# Shaping a nanobody against the acetolactate synthase small subunit

A protein surface that mixes oily side chains with charges poses a chemical problem: a binder must shield the former from water without leaving the latter buried and unpaired. The target here, the acetolactate synthase small subunit from Bacillales, presents such a mixture across its strands, helices and loops.

Target sequence: MTKRVVTALVQNQNGIFTRLMGMFHKHQYRIESLAVAVAYPELKDVSKMSVILEVEDDHKFLQLVKQVNKQVDVLFVTEVTDELFIERELALMKKFLV

Starting nanobody: EVQLVESGGGLVQAGGSLRLSCAASGFTFSKYFMGWYRQAPGKQRVVVASISNFGGKLYPDSVKGRFTISRDNAKNTVYLQMNSLKPEDTAVYYCAKEELGFPGVETHWGQGTQVTVSS

Computed backbone of the complex, before any changes:
């Protein structure tokens, strides 16, 4: 099991978050962490979504990233495999939730 | 250790063009979104271009069609081509390494480069 981060910029419309979460659920990914916020104050309808997933298969994960990128309302998406960055992101989310 | 060094700013007449460059070091450049922001005197810093590691690009309406962001991962460099410049584009322009996750986490910025557009 390996941790991967998907980060996407989305137009916050047409139930985009419900559609993306349904996609993750359909493929039975275990979501470890999720963060959503307005990406830029001057672009009110653009949100940044970061998801940490536990994955067993990098090929299957890269196919998921491609599917997210194809969704209407997804402006662009990336993945991060840097283990140090993933640990930093988890620590920041724990600090935020306290 | 993250370092971002902007260059290419200057004085230009309205209707002119400038190309900004940002040399990046201290992180895995190819894995991160990069952005250009600007701050005019007395105003907040705002995004003018964002680029993903897959080449996706985002522009606010105020610069769309005039500004183009690009990146060269081999040179760890991000660019901003600014065409049809207007006096309201006068600002300090900052290169940014976009943080993944929470927007409230500190973004890494360069020292900025001044762009002045005279009428």
């Amino acid at each position: 099991m390996t941790k991967r981060v998907v980060t996407a910029l989305v137009q916050n419309q047409n139930g985009i978050f419900t559609r993306l979460m349904g996609m993750f659920h359909k493929h039975q990914y275990r979501i470890e962490s999720l963060a959503v916020a307005v990406a830029y104050p001057e672009l009110k309808d653009v949100s940044k979504m970061s998801v940490i997933l536990e994955v067993e298969d990098d090929h299957k994960f890269l196919q998921l990233v491609k599917q997210v990128n194809k969704q209407v309302d997804v402006l662009f998406v990336t993945e991060v495999t840097d283990e140090l960055f993933i640990e930093r992101e988890l620590a920041l989310m724990k600090k935020f939730l306290v | 250790e993250v370092q971002l060094v902007e260059s290419g700013g200057g004085l230009v007449q309205a209707g002119g063009s400038l190309r900004l460059s940002c040399a990046a070091s201290g992180f895995t450049f190819s894995k991160y979104f990069m952005g250009w922001y600007r701050q005019a005197p007395g105003k907040q810093r705002v995004v003018v271009a964002s680029i993903s590691n897959f080449g996706g690009k985002l522009y606010p309406d105020s610069v769309k069609g005039r500004f183009t962001i690009s990146r060269d991962n081999a040179k760890n460099t991000v660019y901003l081509q600014m065409n049809s410049l207007k006096p309201e584009d006068t600002a300090v322009y900052y290169c940014a390494k976009e943080e993944l996750g929470f927007p409230g986490v500190e973004t890494h910025w360069g020292q900025g480069t001044q762009v002045t557009v005279s009428s």

All structures and effects on binding are computed with a model, not measured. Numbering is sequential along each chain, not by an antibody scheme, and residues are the nanobody's unless marked as the target's. Each mutant is made from, and compared with, the working design, the best so far. Initially this is the starting nanobody, which the model cannot place confidently.

## Y to W at position 32, L to D at position 58

Neither residue has established contacts. What do a larger CDR1 ring and a CDR2 acid do?

Result: The mutant ranks lower and is dropped. Its placement stays uncertain, so contacts offer no explanation.

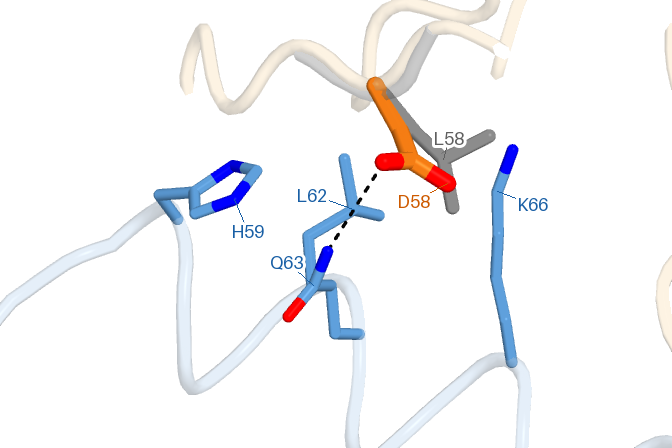
L to D at position 58 (old side chain gray, new orange) near target H59, L62, Q63 and K66 (blue), with the old binder overlaid on the new pose. In every panel, a dashed line is a polar contact in that particular model; the discussion ignores those that don't recur across predictions.

## F to R at position 54, L to Y at position 100

With contacts still undefined, how do a positive charge in CDR2 and a ring in CDR3 fare?

Result: Predicted binding is essentially unchanged. No reliable pose emerges, and the starting nanobody stays.

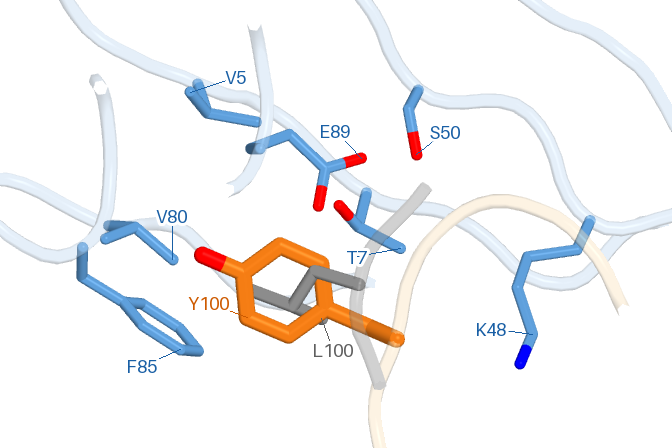
L to Y at position 100, near target T7, K48 and F85.

## F to K at position 54, G to T at position 101

What if the unplaced nanobody takes lysine at 54 instead, and trades a flexible CDR3 glycine for threonine?

Result: Predicted binding is improved, and both replacements are kept. K54 forms a salt bridge with target E79, while T101 grazes target V5, T7, S50, E89 and M93. Either could help settle the pose.

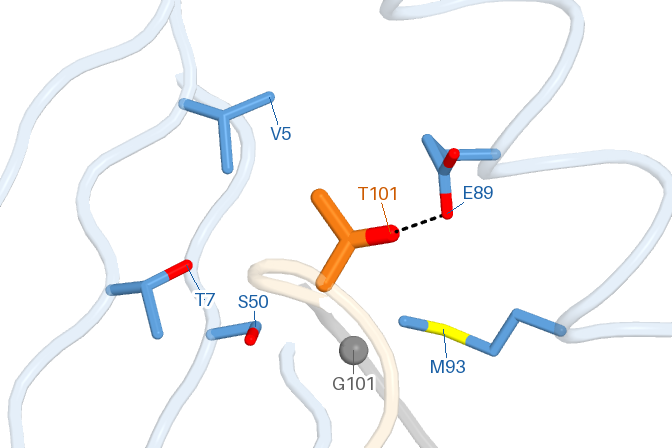
G to T at position 101, near target V5, T7, S50, E89 and M93.

## F to L at position 33

F33 in CDR1 rests on target F76 and T78. How does a smaller hydrophobic residue compare?

Result: The replacement is expected to enhance affinity and is kept. The pose shifts: L33 meets target L9 and F76, and N53 meets target F76. S52 and K54 hydrogen-bond to the backbone of target L75 and N69, respectively. These gains apparently outweigh lost contacts with target T78, E79 and F85.

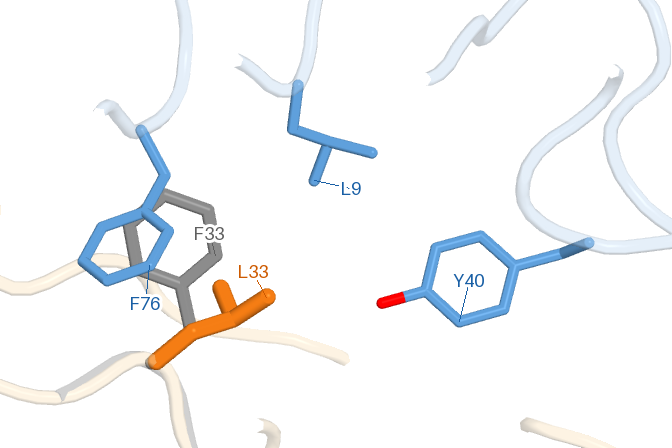
F to L at position 33, near target L9, Y40 and F76, with the old binder overlaid on the new pose.

## L to Y at position 58, F to E at position 102

L58 lies against target L43, V46 and L75. F102 touches target A35 and M93, and its backbone bonds to target E89. Do more polar residues suit these places?

Result: Predicted binding is greatly reduced, and the pose becomes uncertain. An acid near target E89 may be repelled, though Y58 could also contribute.

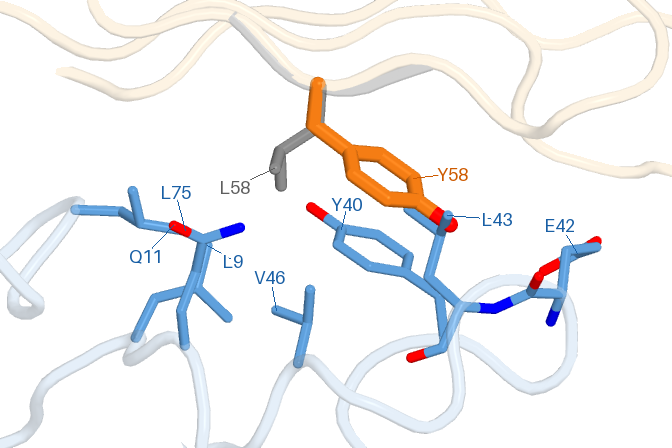
L to Y at position 58, overlaid on the earlier pose near target L43, V46 and L75.

## L to W at position 58, F to D at position 102

Starting from those same contacts, what about a bigger ring and a shorter acid?

Result: This pair ranks far lower, again without a reliable pose. Both mutants combine bulk at 58 with charge at 102, so the causes remain entangled.

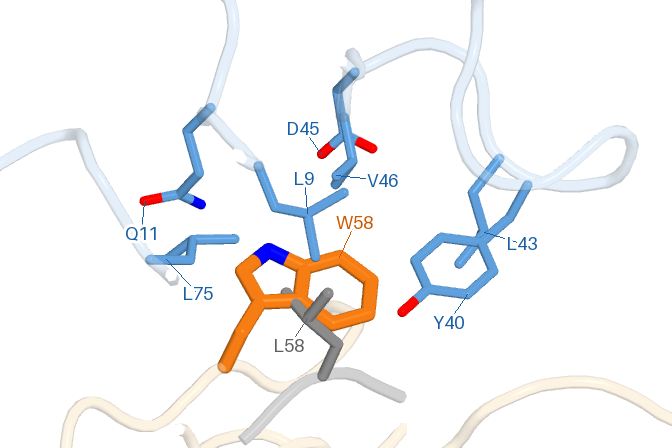
L to W at position 58, near target L43, V46 and L75.

## L to R at position 100, P to Q at position 103

L100 contacts target T7 and F76. P103 touches target L92 and F96, and its backbone bonds to target K48. Can long polar side chains serve here?

Result: The change is computed to be unfavorable. The model loses confidence in the placement, perhaps because hydrophobic contact or loop stiffness is sacrificed.

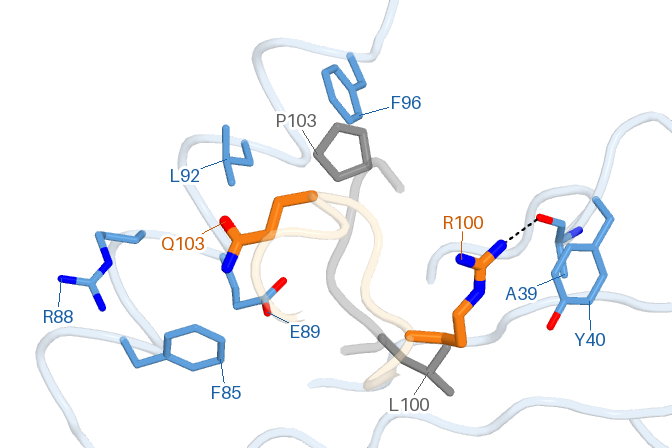
L to R at position 100 and P to Q at position 103, with target F85, E89, L92 and F96.

## S to G at position 50, K to N at position 54

S50 in CDR2 brushes target Y40, while K54 bonds to the backbone of target N69 and V74. What does shortening both do?

Result: The mutant is inferior by the score. G50 has no stable contact, and N54 bonds only to target N69, suggesting that lysine's reach matters.

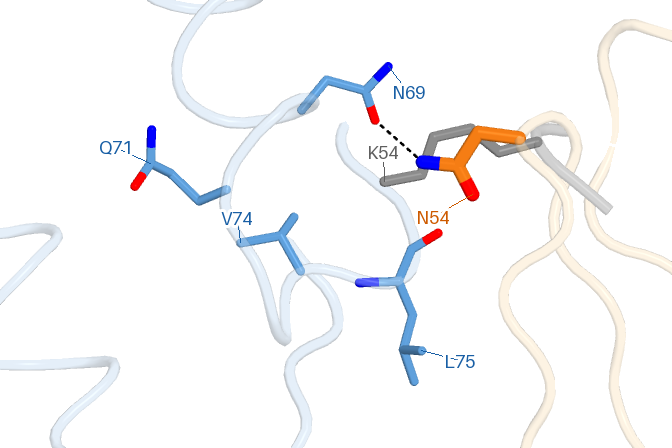
K to N at position 54, near target N69 and V74.

## G to N at position 56, V to I at position 105

G56 in CDR2 has no lasting contact, and V105 in CDR3 just reaches target K48. What does enlarging both do?

Result: The mutant ranks higher and becomes the working design. N56 lies on target L75, and I105 on target A39 and Y40. Either may help by covering more surface.

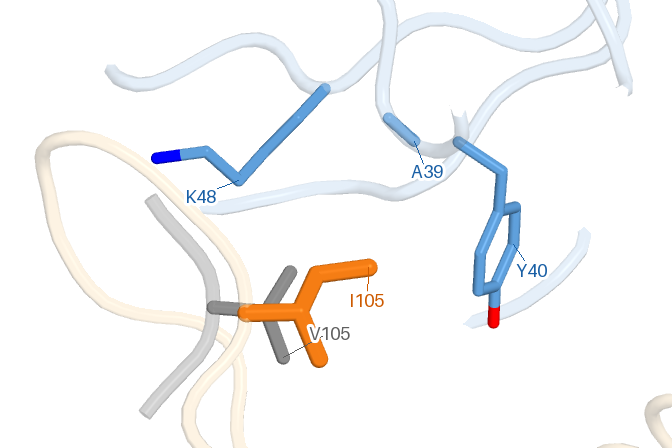
V to I at position 105, near target A39, Y40 and K48.

## Y to W at position 32, S to R at position 52, I to V at position 105

Y32 skims target F76, S52 bonds to the backbone of target L75, and I105 covers target A39 and Y40. How do two enlargements and a reversal fare?

Result: They are expected to reduce affinity sharply, and no dependable pose remains. Arginine may not fit where serine approaches the backbone, but its effect is not isolated.

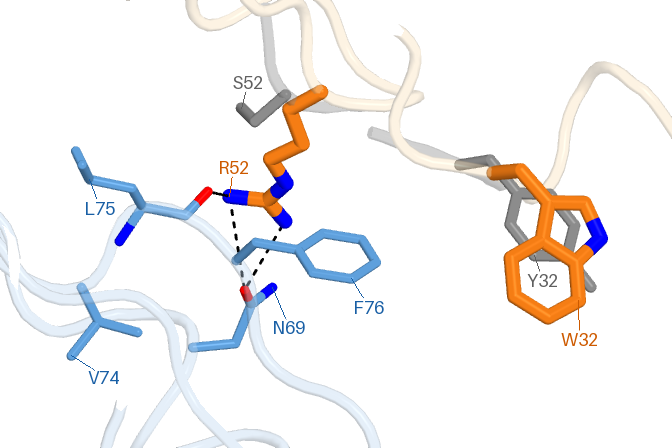
S to R at position 52 and Y to W at position 32, near target L75 and F76.

## P to S at position 103, E to Y at position 106

P103 now leans on target F96, while E106 in CDR3 has no regular partner. What follows when both gain hydroxyl groups?

Result: Predicted binding is improved, and both are carried forward. S103 and T101 gain hydrogen bonds to target E89, and the backbone of F102 gains one to target K48, though S50 loses its bond to target Y40. Y106 makes no stable contact, so the new bonds are the likelier cause.

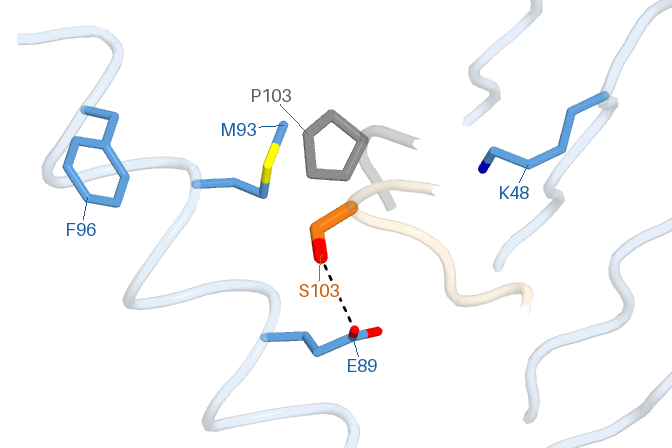
P to S at position 103, near target K48, E89 and F96.

## G to D at position 55, F to I at position 102, T to H at position 107

G55 in CDR2 and T107 in CDR3 lack steady partners, while F102 contacts target S33, A35, S50, I52 and M93. Does its ring matter?

Result: The trio is computed to be favorable and is kept. I102 fits against target V5, S50, E89 and M93 with its backbone bonds intact, while S50 and E98 bond to target Y40. Hydrophobic character without a ring seems sufficient at 102.

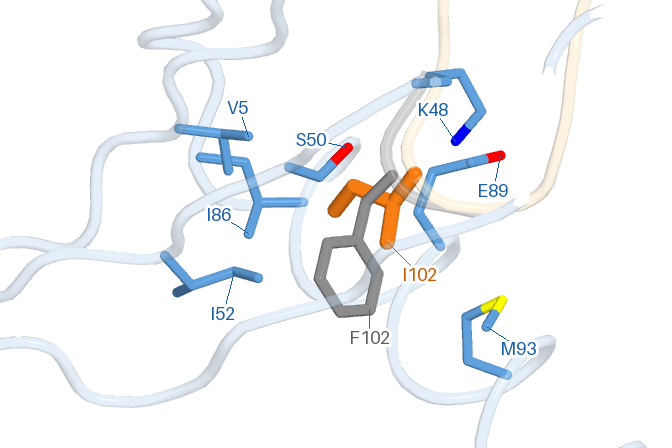
F to I at position 102, near target V5, S50, E89 and M93.

## S to R at position 50, G to K at position 104

S50 hydrogen-bonds to target Y40, and G104 in CDR3 grazes target K48. What do two positive charges bring?

Result: Predicted binding is reduced. R50 presses on target L9 and Y40 without that bond, and N56 loses a bond to target L75. K104 may also repel target K48, which it lightly touches.

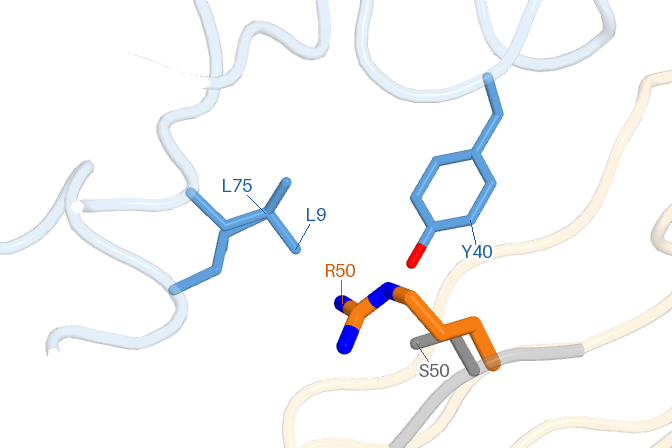
S to R at position 50, near target L9, Y40 and L75.

## S to A at position 50, K to I at position 54, S to D at position 103

All three make hydrogen bonds: S50 to target Y40, K54 to target N69 and V74, and S103 to target E89. Can other chemistry substitute?

Result: This mutant ranks lower. Those bonds vanish, as does the one from T101 to target E89, and D103 rests on target L92. Removing side-chain hydrogen-bond donors is the probable cost.

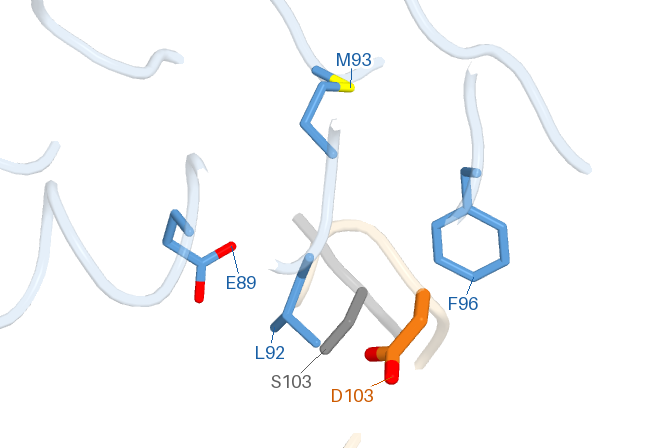
S to D at position 103, near target E89 and L92.

## N to W at position 53, L to W at position 58

N53 in CDR2 touches target F76, and L58 touches target L43, V46 and L75. How do two tryptophans fare against these oily neighbors?

Result: The mutant is far inferior by the score. W53 adds target N69 to its contacts and W58 adds target L9 and Y40, but K54 loses some of its hold on target N69. Crowding is possible, though the contacts hardly explain so large a drop.

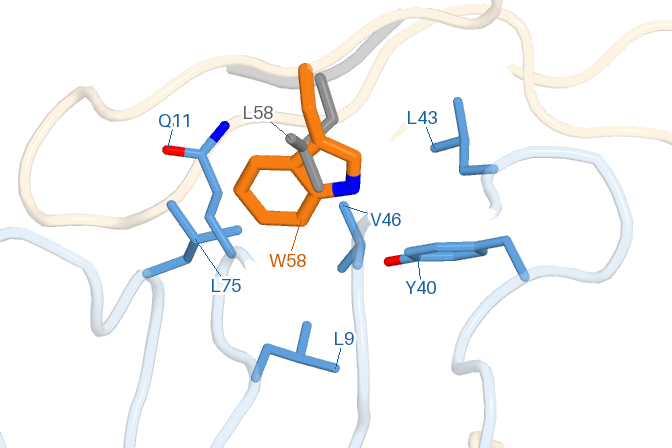
L to W at position 58, near target L9, Y40, L43 and L75.

## Y to S at position 32, E to D at position 99, T to L at position 101

Y32 skims target F76, E99 in CDR3 has no steady partner, and T101 bonds to target K48 and E89. What happens when the first two shrink and the third turns hydrophobic?

Result: The mutant is superior by the score and becomes the working design. L101 gives up the bond to target E89 but keeps its backbone bond to target K48 and meets target F85. That packing may explain the gain, since S32 and D99 add no contacts.

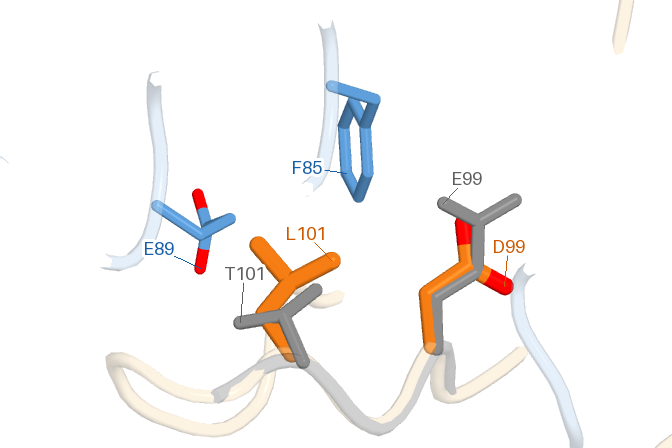
T to L at position 101 and E to D at position 99, with target F85 and E89.

## L to F at position 33, K to S at position 54, Y to V at position 59

L33 contacts target L9 and F76, K54 bonds to target N69 and V74, and Y59 in CDR2 brushes target L43. What if the ring returns at 33 while the others shorten?

Result: The combination is expected to reduce affinity. F33 keeps the same partners, V59 has none, and S54 only grazes target N69. Losing lysine's bonds plausibly outweighs new contacts from V47 and N56.

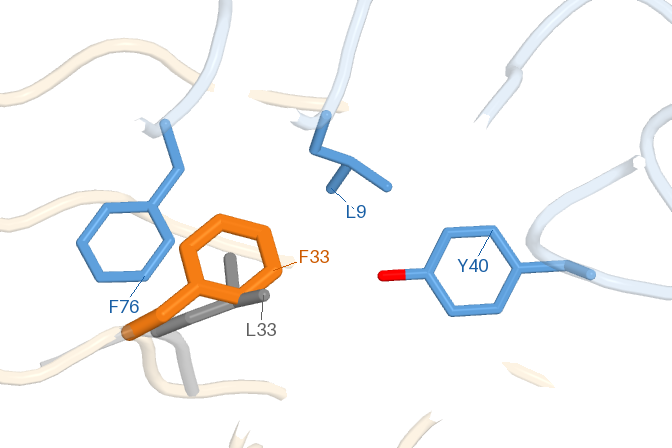
L to F at position 33, near target L9, Y40 and F76.

## K to N at position 31, D to G at position 55, H to K at position 107

K31 in CDR1 scarcely reaches target F76, and D55 and H107 have no lasting contacts. Does altering charge here matter?

Result: Predicted binding is about the same, so the working design stays. The new residues remain peripheral, which probably explains the lack of effect.

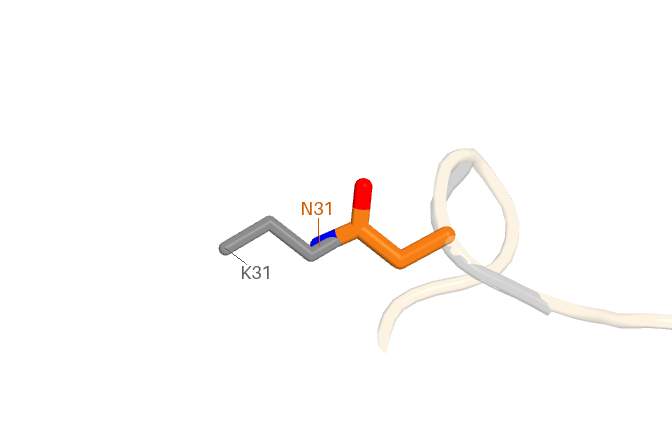
K to N at position 31, with no target residue close enough to draw.

## What this target wants

The best design overall is the working design that acquires S32, D99 and L101, and it ranks far higher than the start, with a confidently predicted interface.

Final sequence: EVQLVESGGGLVQAGGSLRLSCAASGFTFSKSLMGWYRQAPGKQRVVVASISNKDNKLYPDSVKGRFTISRDNAKNTVYLQMNSLKPEDTAVYYCAKEDLLISGIYHHWGQGTQVTVSS

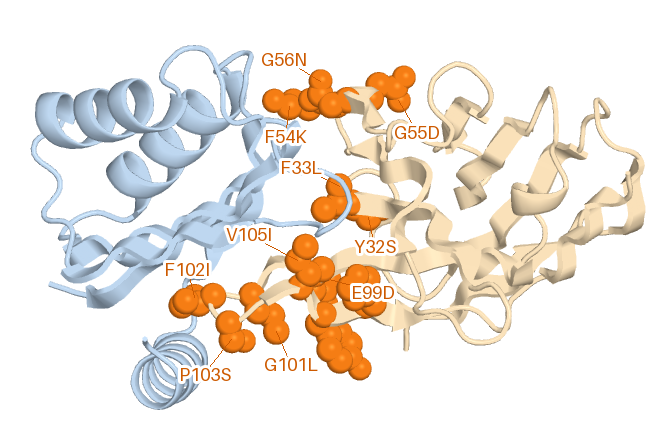
The final complex, with the target pale blue, the nanobody pale orange and side chains that differ from the start as orange spheres.

The predictions favor medium-sized aliphatic side chains on the target's oily patches: L33 on target L9 and F76, and L58 on target L43, V46 and L75. CDR3 continues the pattern, with L100 on target T7 and F76, L101 on target F85, I102 on target V5, I52 and M93, and I105 on target A39 and Y40.

Around these, they favor hydrogen-bonding residues of suitable reach: S52 and N56 for the backbone of target L75, long K54 for target N69 and V74, E98 for target Y40, and small S103 for target E89. The CDR3 backbone adds bonds to target K48 and E89.

They disfavor mutants with large rings at 53 or 58, arginine at 50, 52 or 100, acids at 102 or 103, or shorter substitutes for K54. Because these replacements come in combinations, each individual preference remains an inference.